# Side-chain swaps in a minibinder against an Aliivibrio DUF1993 protein

A lone arginine, beside a glutamate on a loop, stood out in a site rich in aromatic rings and prolines. The site belonged to the target, a DUF1993 domain-containing protein from Aliivibrio. Every structure and binding outcome described here was computed, not measured.

Target sequence, possibly one domain of the protein: MTMLSDITLTPFSNSLNVAIHLMTKAKAHFEAQNRNTNDIVDLQLVDDMLPLSFQVNSICKHTLGATKAVLSGNFYIPSPLGEIDFNGLIELLQNTQKELSAITENEVNSRSGETVIFHYPERPMPFTAENFITSFSTPNLYFHQTTLYNLLRKEGVPLSKLDFIGALSLSPSE

Starting minibinder, 66 residues: SRDRLIKELLEELDEEERELFEFMIQIQPFMSDTPPSEEQLRQMFSIIKNNKNKSEIFDAFYEILD

Folding the sequences together gives this model.
Amino acid sequence: MTMLSDITLTPFSNSLNVAIHLMTKAKAHFEAQNRNTNDIVDLQLVDDMLPLSFQVNSICKHTLGATKAVLSGNFYIPSPLGEIDFNGLIELLQNTQKELSAITENEVNSRSGETVIFHYPERPMPFTAENFITSFSTPNLYFHQTTLYNLLRKEGVPLSKLDFIGALSLSPSE
Amino acid sequence: SRDRLIKELLEELDEEERELFEFMIQIQPFMSDTPPSEEQLRQMFSIIKNNKNKSEIFDAFYEILD
């Protein structure tokens, strides 16, 4: 039986590891080119999409933020990220991962079937915890994680799909 | 430019209207990953000026996002 923690803690931890990995490879690449990494945080994939820093913050909000919403029953539109540099984004991801790791499977699984309300202004959206994760947070997470990947790939960082997938949860061999 | 238009429109709003306008600009990118266009900014401004009820304002705002 799949538990609520199996669709939150495990995949979100992997996604945060992936984001840290992408940003770490990107930093090494840009430093080898003598590029100022502070120019990178404001890059947009196209002119009318939000910058790299927004993509990273959104990954944090749709992993740790989504898990906290499962625990509390409430999700809000995140506050804007203030000014932040490239190393600050890596630290944000690392701190997010640390906070997520402190949440136990038992805490998350105790919320199975419970309500999570997304407090969209004047339009509250009620979900089960499972539907909040599978229909709202997880699609958003991968949208922003893919956007981060493509931003970095477009800038020449040597990435492939394996860098994006991260850890695979293989069945044991016989 | 979009930034110049935002500044011009904000000058035509009172304090409560400015807070609401800025909040509407903040929430659109969360759902769409795009900032409001100049046309959308003018629509947001008109919605705020033509409605006094917060619920009616958000009803109209969500219709322009469709």

Each round applied swaps to the running best, initially the starting design. Swaps always refer to binder residues.

Round 1. K54Q and F58L removed a charge and a ring from helix 4. The starting design had no reliable placement on the target, so the old residues had no assignable partners. Predicted affinity was lower. The variant could not be placed reliably either, leaving the decrease unexplained.

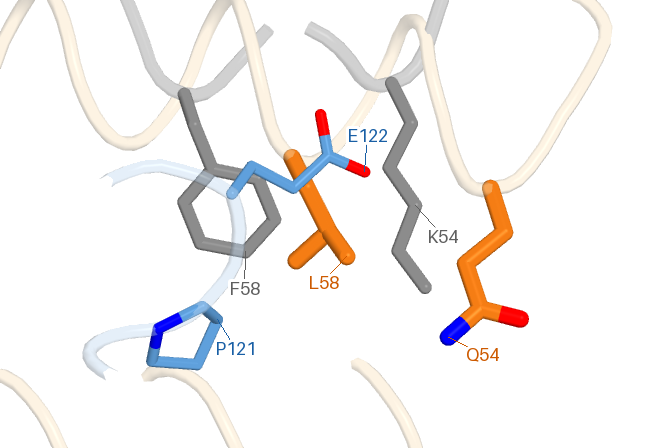
Swaps K54Q and F58L near target P121 and E122, with old side chains gray, new ones orange and target residues blue. In every panel, a dashed line is a polar contact in that particular model; a bond that most other predictions lack is treated as absent in the text.

Round 2. F30L in helix 2 and P35T in a loop replaced residues whose partners were likewise unknown. The pair was predicted to be harmless but brought no gain. The binding mode remained uncertain, and the starting design stayed the running best.

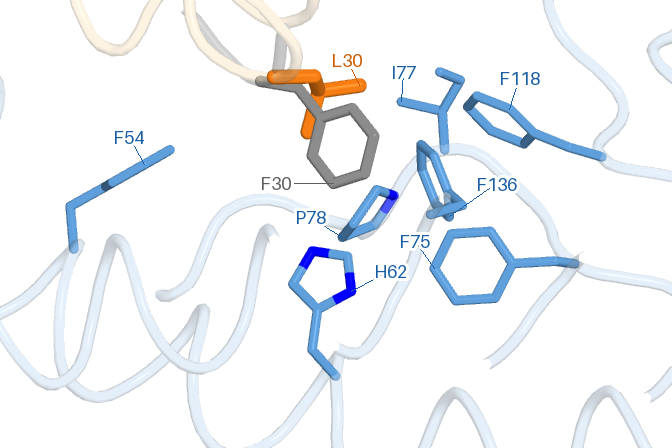
F30L with target F54, H62, F75, I77 and F136.

Round 3. Q26A shortened a polar side chain and F30Y added a hydroxyl, both in helix 2, where contacts were still undefined. This design ranked lower and was dropped. No dependable complex emerged to suggest why.

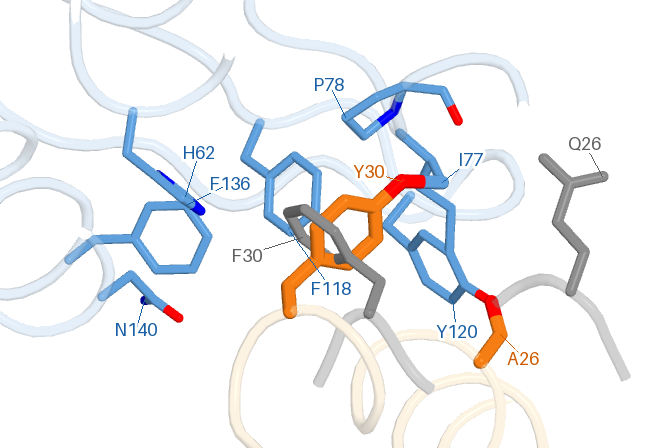
Q26A and F30Y with target H62, I77, P78 and F136.

Round 4. F30L returned with P35Y, again without known partners for the old residues. Predicted affinity increased greatly, making this the running best. The binder now had a defined position: L30 rested against target F54 and I77, while Y35 lay along target D48, M49 and L50 and formed a backbone-to-backbone hydrogen bond with D48. Round 2 differed only in having threonine at 35, so tyrosine made the difference, probably by spreading its broad ring over the target loop.

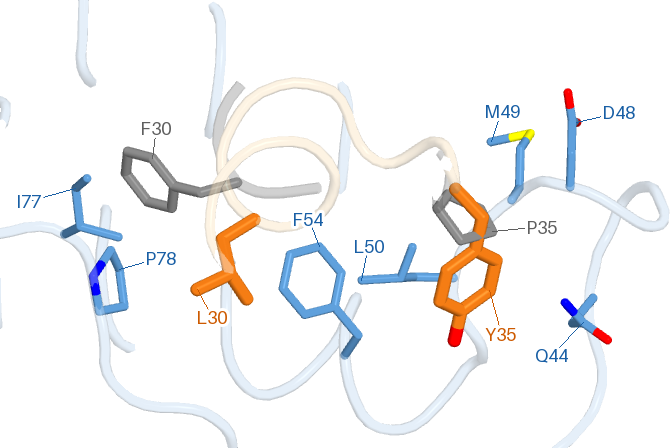
F30L and P35Y with target D48, M49, L50, F54 and I77.

Round 5. P29E replaced a helix 2 proline touching target L50, and F58L a helix 4 ring touching target P121 and E122. The design ranked higher, and both swaps were carried forward. Both new residues kept those partners, while binder M31 lost target I77 and binder K54 lost target E122. The contacts did not explain the gain. Removing proline may have steadied the helix, but neither swap was tested alone.

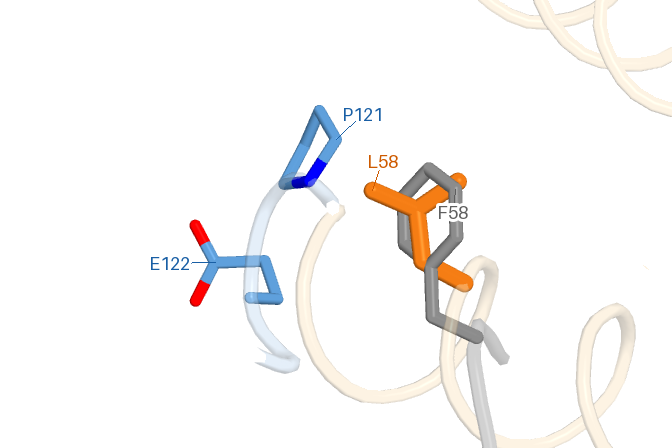
F58L beside target P121 and E122.

Round 6. Q26Y and D33Q changed helix 2 and the nearby loop. Q26 had hydrogen-bonded to the backbone of target P78. D33 had touched target F54, F143 and H144, hydrogen-bonded to Q55, and bonded to the L50 backbone through both its own backbone and its side chain. Predicted affinity decreased. Y26 kept its bond and reached target I77 and P80, but Q33 lost the side-chain bond to L50. Glutamine may have been too long there, though the tyrosine could also have been responsible.

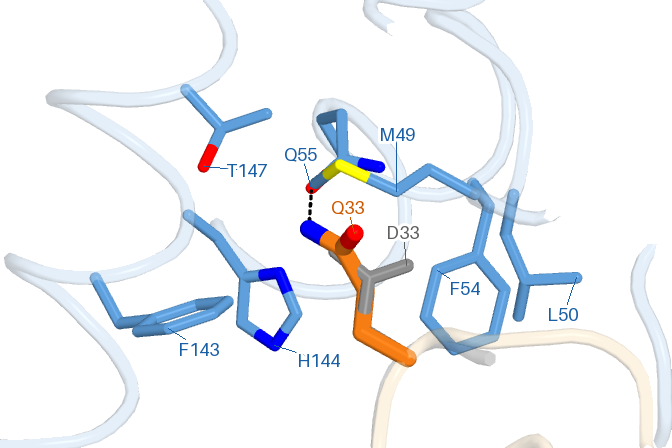
D33Q among target L50, F54, Q55, F143 and H144.

Round 7. L30F alone restored the original ring where leucine now touched only target F54. Predicted affinity was higher, and the variant became the running best. F30 reached target H62, F75, I77, P78 and F136. Binder I27 shifted from target I77 to P121, and Y35 gained target P51. The larger, flat side chain probably filled this aromatic-lined pocket more completely than leucine.

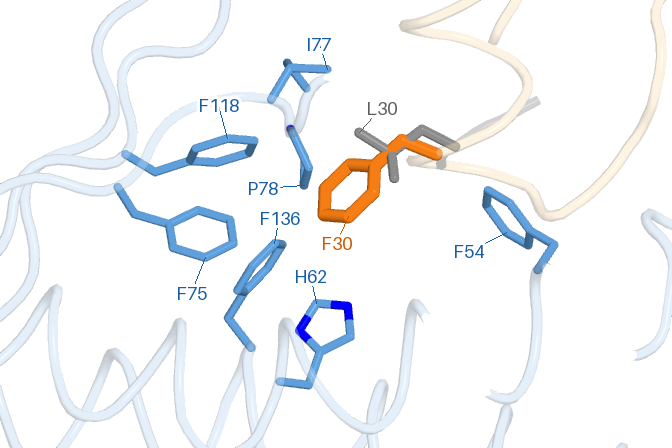
L30F among target F54, H62, F75, I77, P78 and F136.

Round 8. Q26Y was paired with D33N. Q26 had rested on target P80, while D33 had bonded to target L50 and Q55 beside F143 and H144. Together the swaps were predicted to be harmful. Y26 spread over target I77, P78 and P80 and bonded to the backbone of P78 and S79. However, N33 lacked the side-chain bond to L50, F30 lost target F136, and binder T34 lost target D48. Tyrosine, common to this round and round 6, may have nudged its neighbors out of place.

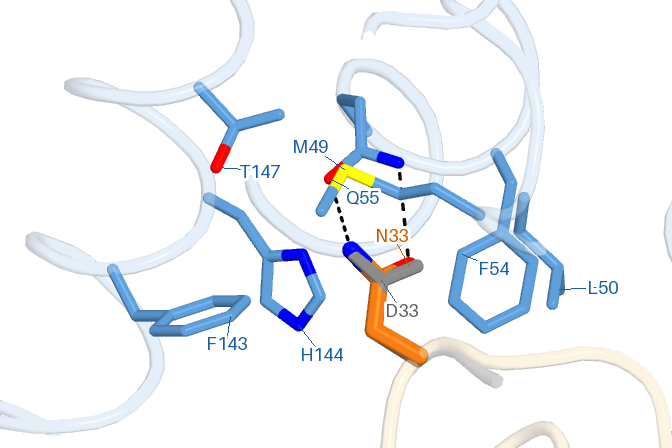
D33N with target L50, F54, Q55, F143 and H144.

Round 9. Y35H put a smaller, more polar ring where tyrosine had covered target D48 through P51. Predicted affinity was essentially unchanged, and tyrosine stayed. H35 retained the backbone bond and contact with D48 and L50, but not M49 or P51. A ring covering the core of this patch seemed sufficient.

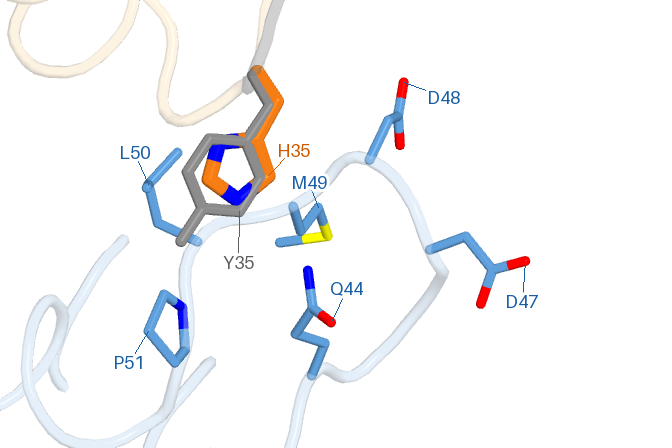
Y35H along target D48, M49, L50 and P51.

Round 10. D59W and Y62F altered helix 4. D59 had formed a salt bridge with target R123, and Y62 had touched target Y120 and R123 while hydrogen-bonding to the P121 backbone. The variant ranked lower. W59 leaned on target E122 and R123, and F62 kept its ring contacts, but the salt bridge and hydrogen bond were gone. Either loss could have mattered, and a new bond from binder S55 to target E122 apparently did not compensate.

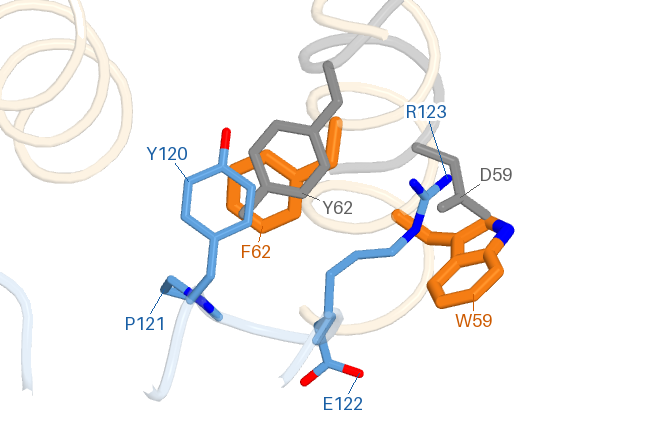
D59W and Y62F beside target Y120, P121, E122 and R123.

Round 11. D33N was combined with L58F. D33 had bonded to target L50 and Q55, and L58 had touched target P121 and E122. The combination was predicted to be helpful and became the running best. N33 kept the backbone pairing with L50 and the bond to Q55, losing only the side-chain bond to L50. F58 kept leucine's partners, and binder F23 and I27 gained target I77. The ring may have covered its loop better, or a neutral amide may have suited the surroundings of target F143 and H144. Credit could not be divided.

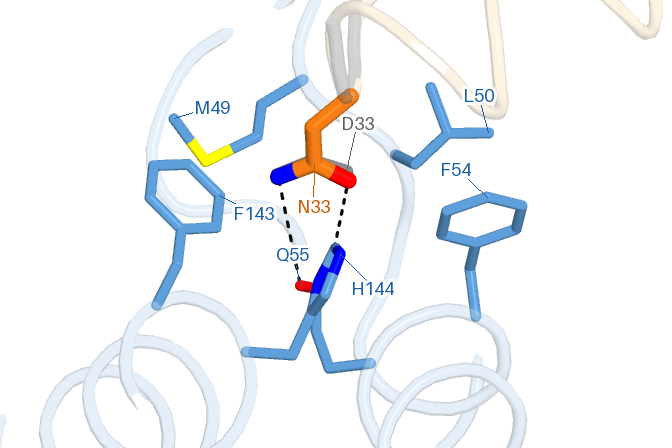
D33N near target L50, Q55, F143 and H144.

Round 12. F30M and Y35E replaced two rings with flexible chains. F30 had contacted target H62, F75, I77, P78, F118 and F136, and Y35 had covered target D48 through P51. Predicted affinity decreased sharply. M30 held only I77, P78 and F118. E35 kept the backbone bond and added a hydrogen bond to target Q44, but lay against L50 alone. Lost packing at either position was a likely cause, perhaps worsened by placing a negative charge near target D47 and D48.

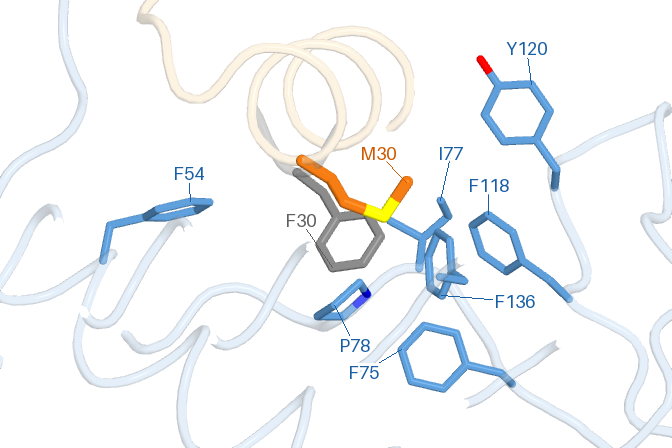
F30M with target F75, I77, P78, F118 and F136.

Round 13. E29Q and N33D moved a negative charge from helix to loop. E29 had touched target L50, and N33 had bonded to target L50 and Q55. The design ranked about level with the running best, which was retained. Q29 still touched L50, and D33 regained its side-chain bond to that residue's backbone. Both positions seemed to accept an acid or its amide, although opposing effects could have cancelled.

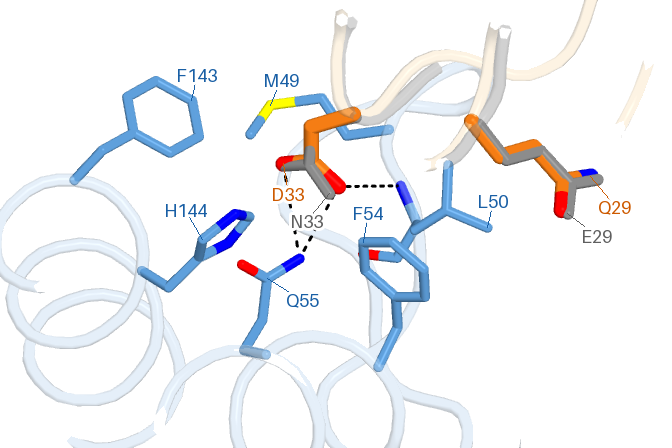
E29Q and N33D near target L50, Q55, F143 and H144.

Round 14. F23K and F30V changed helix 2, where F23 had lain on target I77 and P121 and F30 had occupied the aromatic pocket. Lower predicted affinity followed. K23 kept only P121, and V30 touched target F54, I77 and P78 without reaching H62, F75, F118 or F136. Valine was probably too short, though lysine on a nonpolar patch may have contributed.

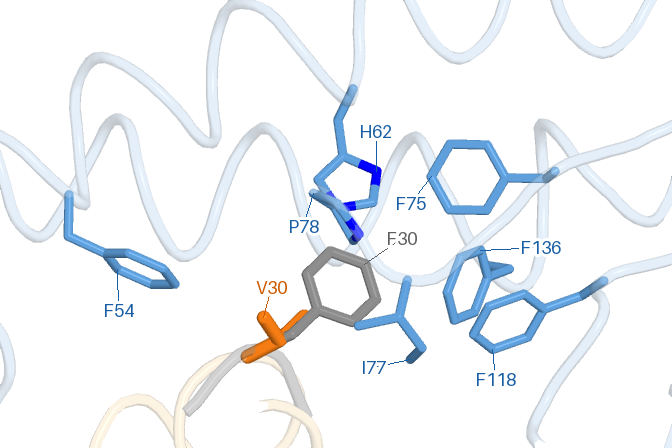
F30V with target F54, H62, I77, P78 and F136.

Round 15. F30K and Y35I replaced the ring in the pocket and the ring over target D48 through P51. The result ranked far lower. K30 touched target F54, I77 and P78 and bonded to the P78 backbone, leaving the rest of the pocket. I35 kept the backbone bond but lost target M49 and P51. Histidine had lost those same contacts harmlessly, so suspicion fell on the charged lysine in a largely nonpolar pocket, without clearing the branched isoleucine.

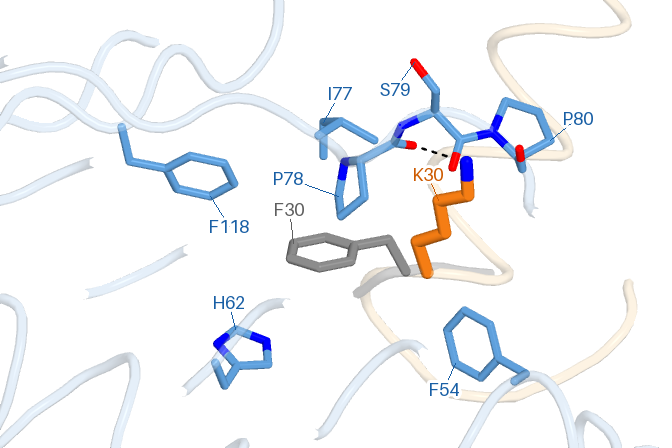
F30K with target F54, H62, I77 and P78.

Round 16. F30Y and Y35F added a hydroxyl to the ring in the pocket and removed one from the ring over target D48 through P51. Predicted affinity was lower. Y30 hydrogen-bonded to target H62 but lost F75 and F118, while F35 kept its backbone bond but no longer packed against target D48. The hydroxyl may have shifted the ring within the pocket, although the swap at 35 could have shared the cost.

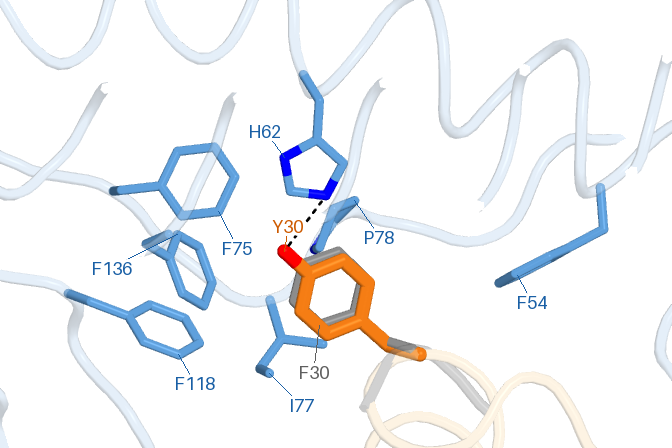
F30Y among target H62, F75, I77, F118 and F136.

The best design overall came from round 11. It ranked far higher than the start and had a confidently predicted interface. It carried P29E, D33N and P35Y, with F30 and F58 both restored.

Final sequence: SRDRLIKELLEELDEEERELFEFMIQIQEFMSNTYPSEEQLRQMFSIIKNNKNKSEIFDAFYEILD

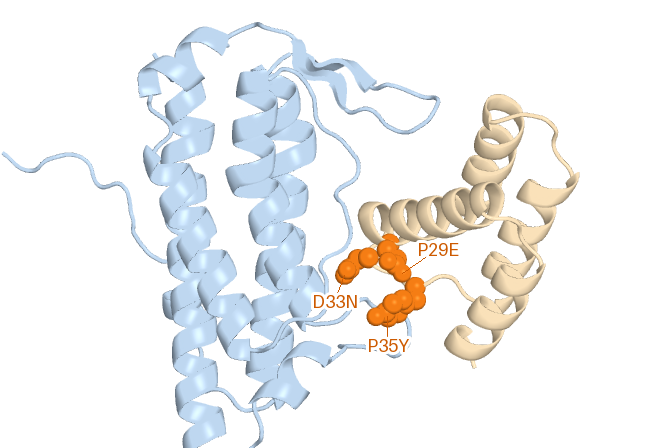
The final complex, with the target pale blue, the binder pale orange and side chains that differ from the start as orange spheres.

The predictions favored a binder with two aromatic anchors. At position 30, phenylalanine suited the pocket formed by target H62, F75, I77, P78, F118 and F136, outranking leucine in a direct comparison. At 35, tyrosine, or about equally histidine, lay along the target loop and paired its backbone with D48. Between the anchors, a short polar residue at 33, asparagine or aspartate, bonded to target L50 and Q55.

Around these, the favored designs placed glutamate or glutamine at 29 against target L50, and nonpolar F23, I27 and M31 across target I77, F118, Y120 and P121. On helix 4, F58 covered target P121 and E122, D59 paired with target R123, and Y62 bonded to the P121 backbone.

The predictions disfavored designs with a small, flexible, charged or hydroxyl-bearing side chain in place of F30, glutamate or isoleucine at 35, tyrosine at 26, or no acid at 59 and no hydroxyl at 62. Most of these warnings came from paired swaps, so they applied most firmly to the combinations tried. Across those variants, new hydrogen bonds did not rescue predicted affinity once packing in the aromatic pocket had been lost.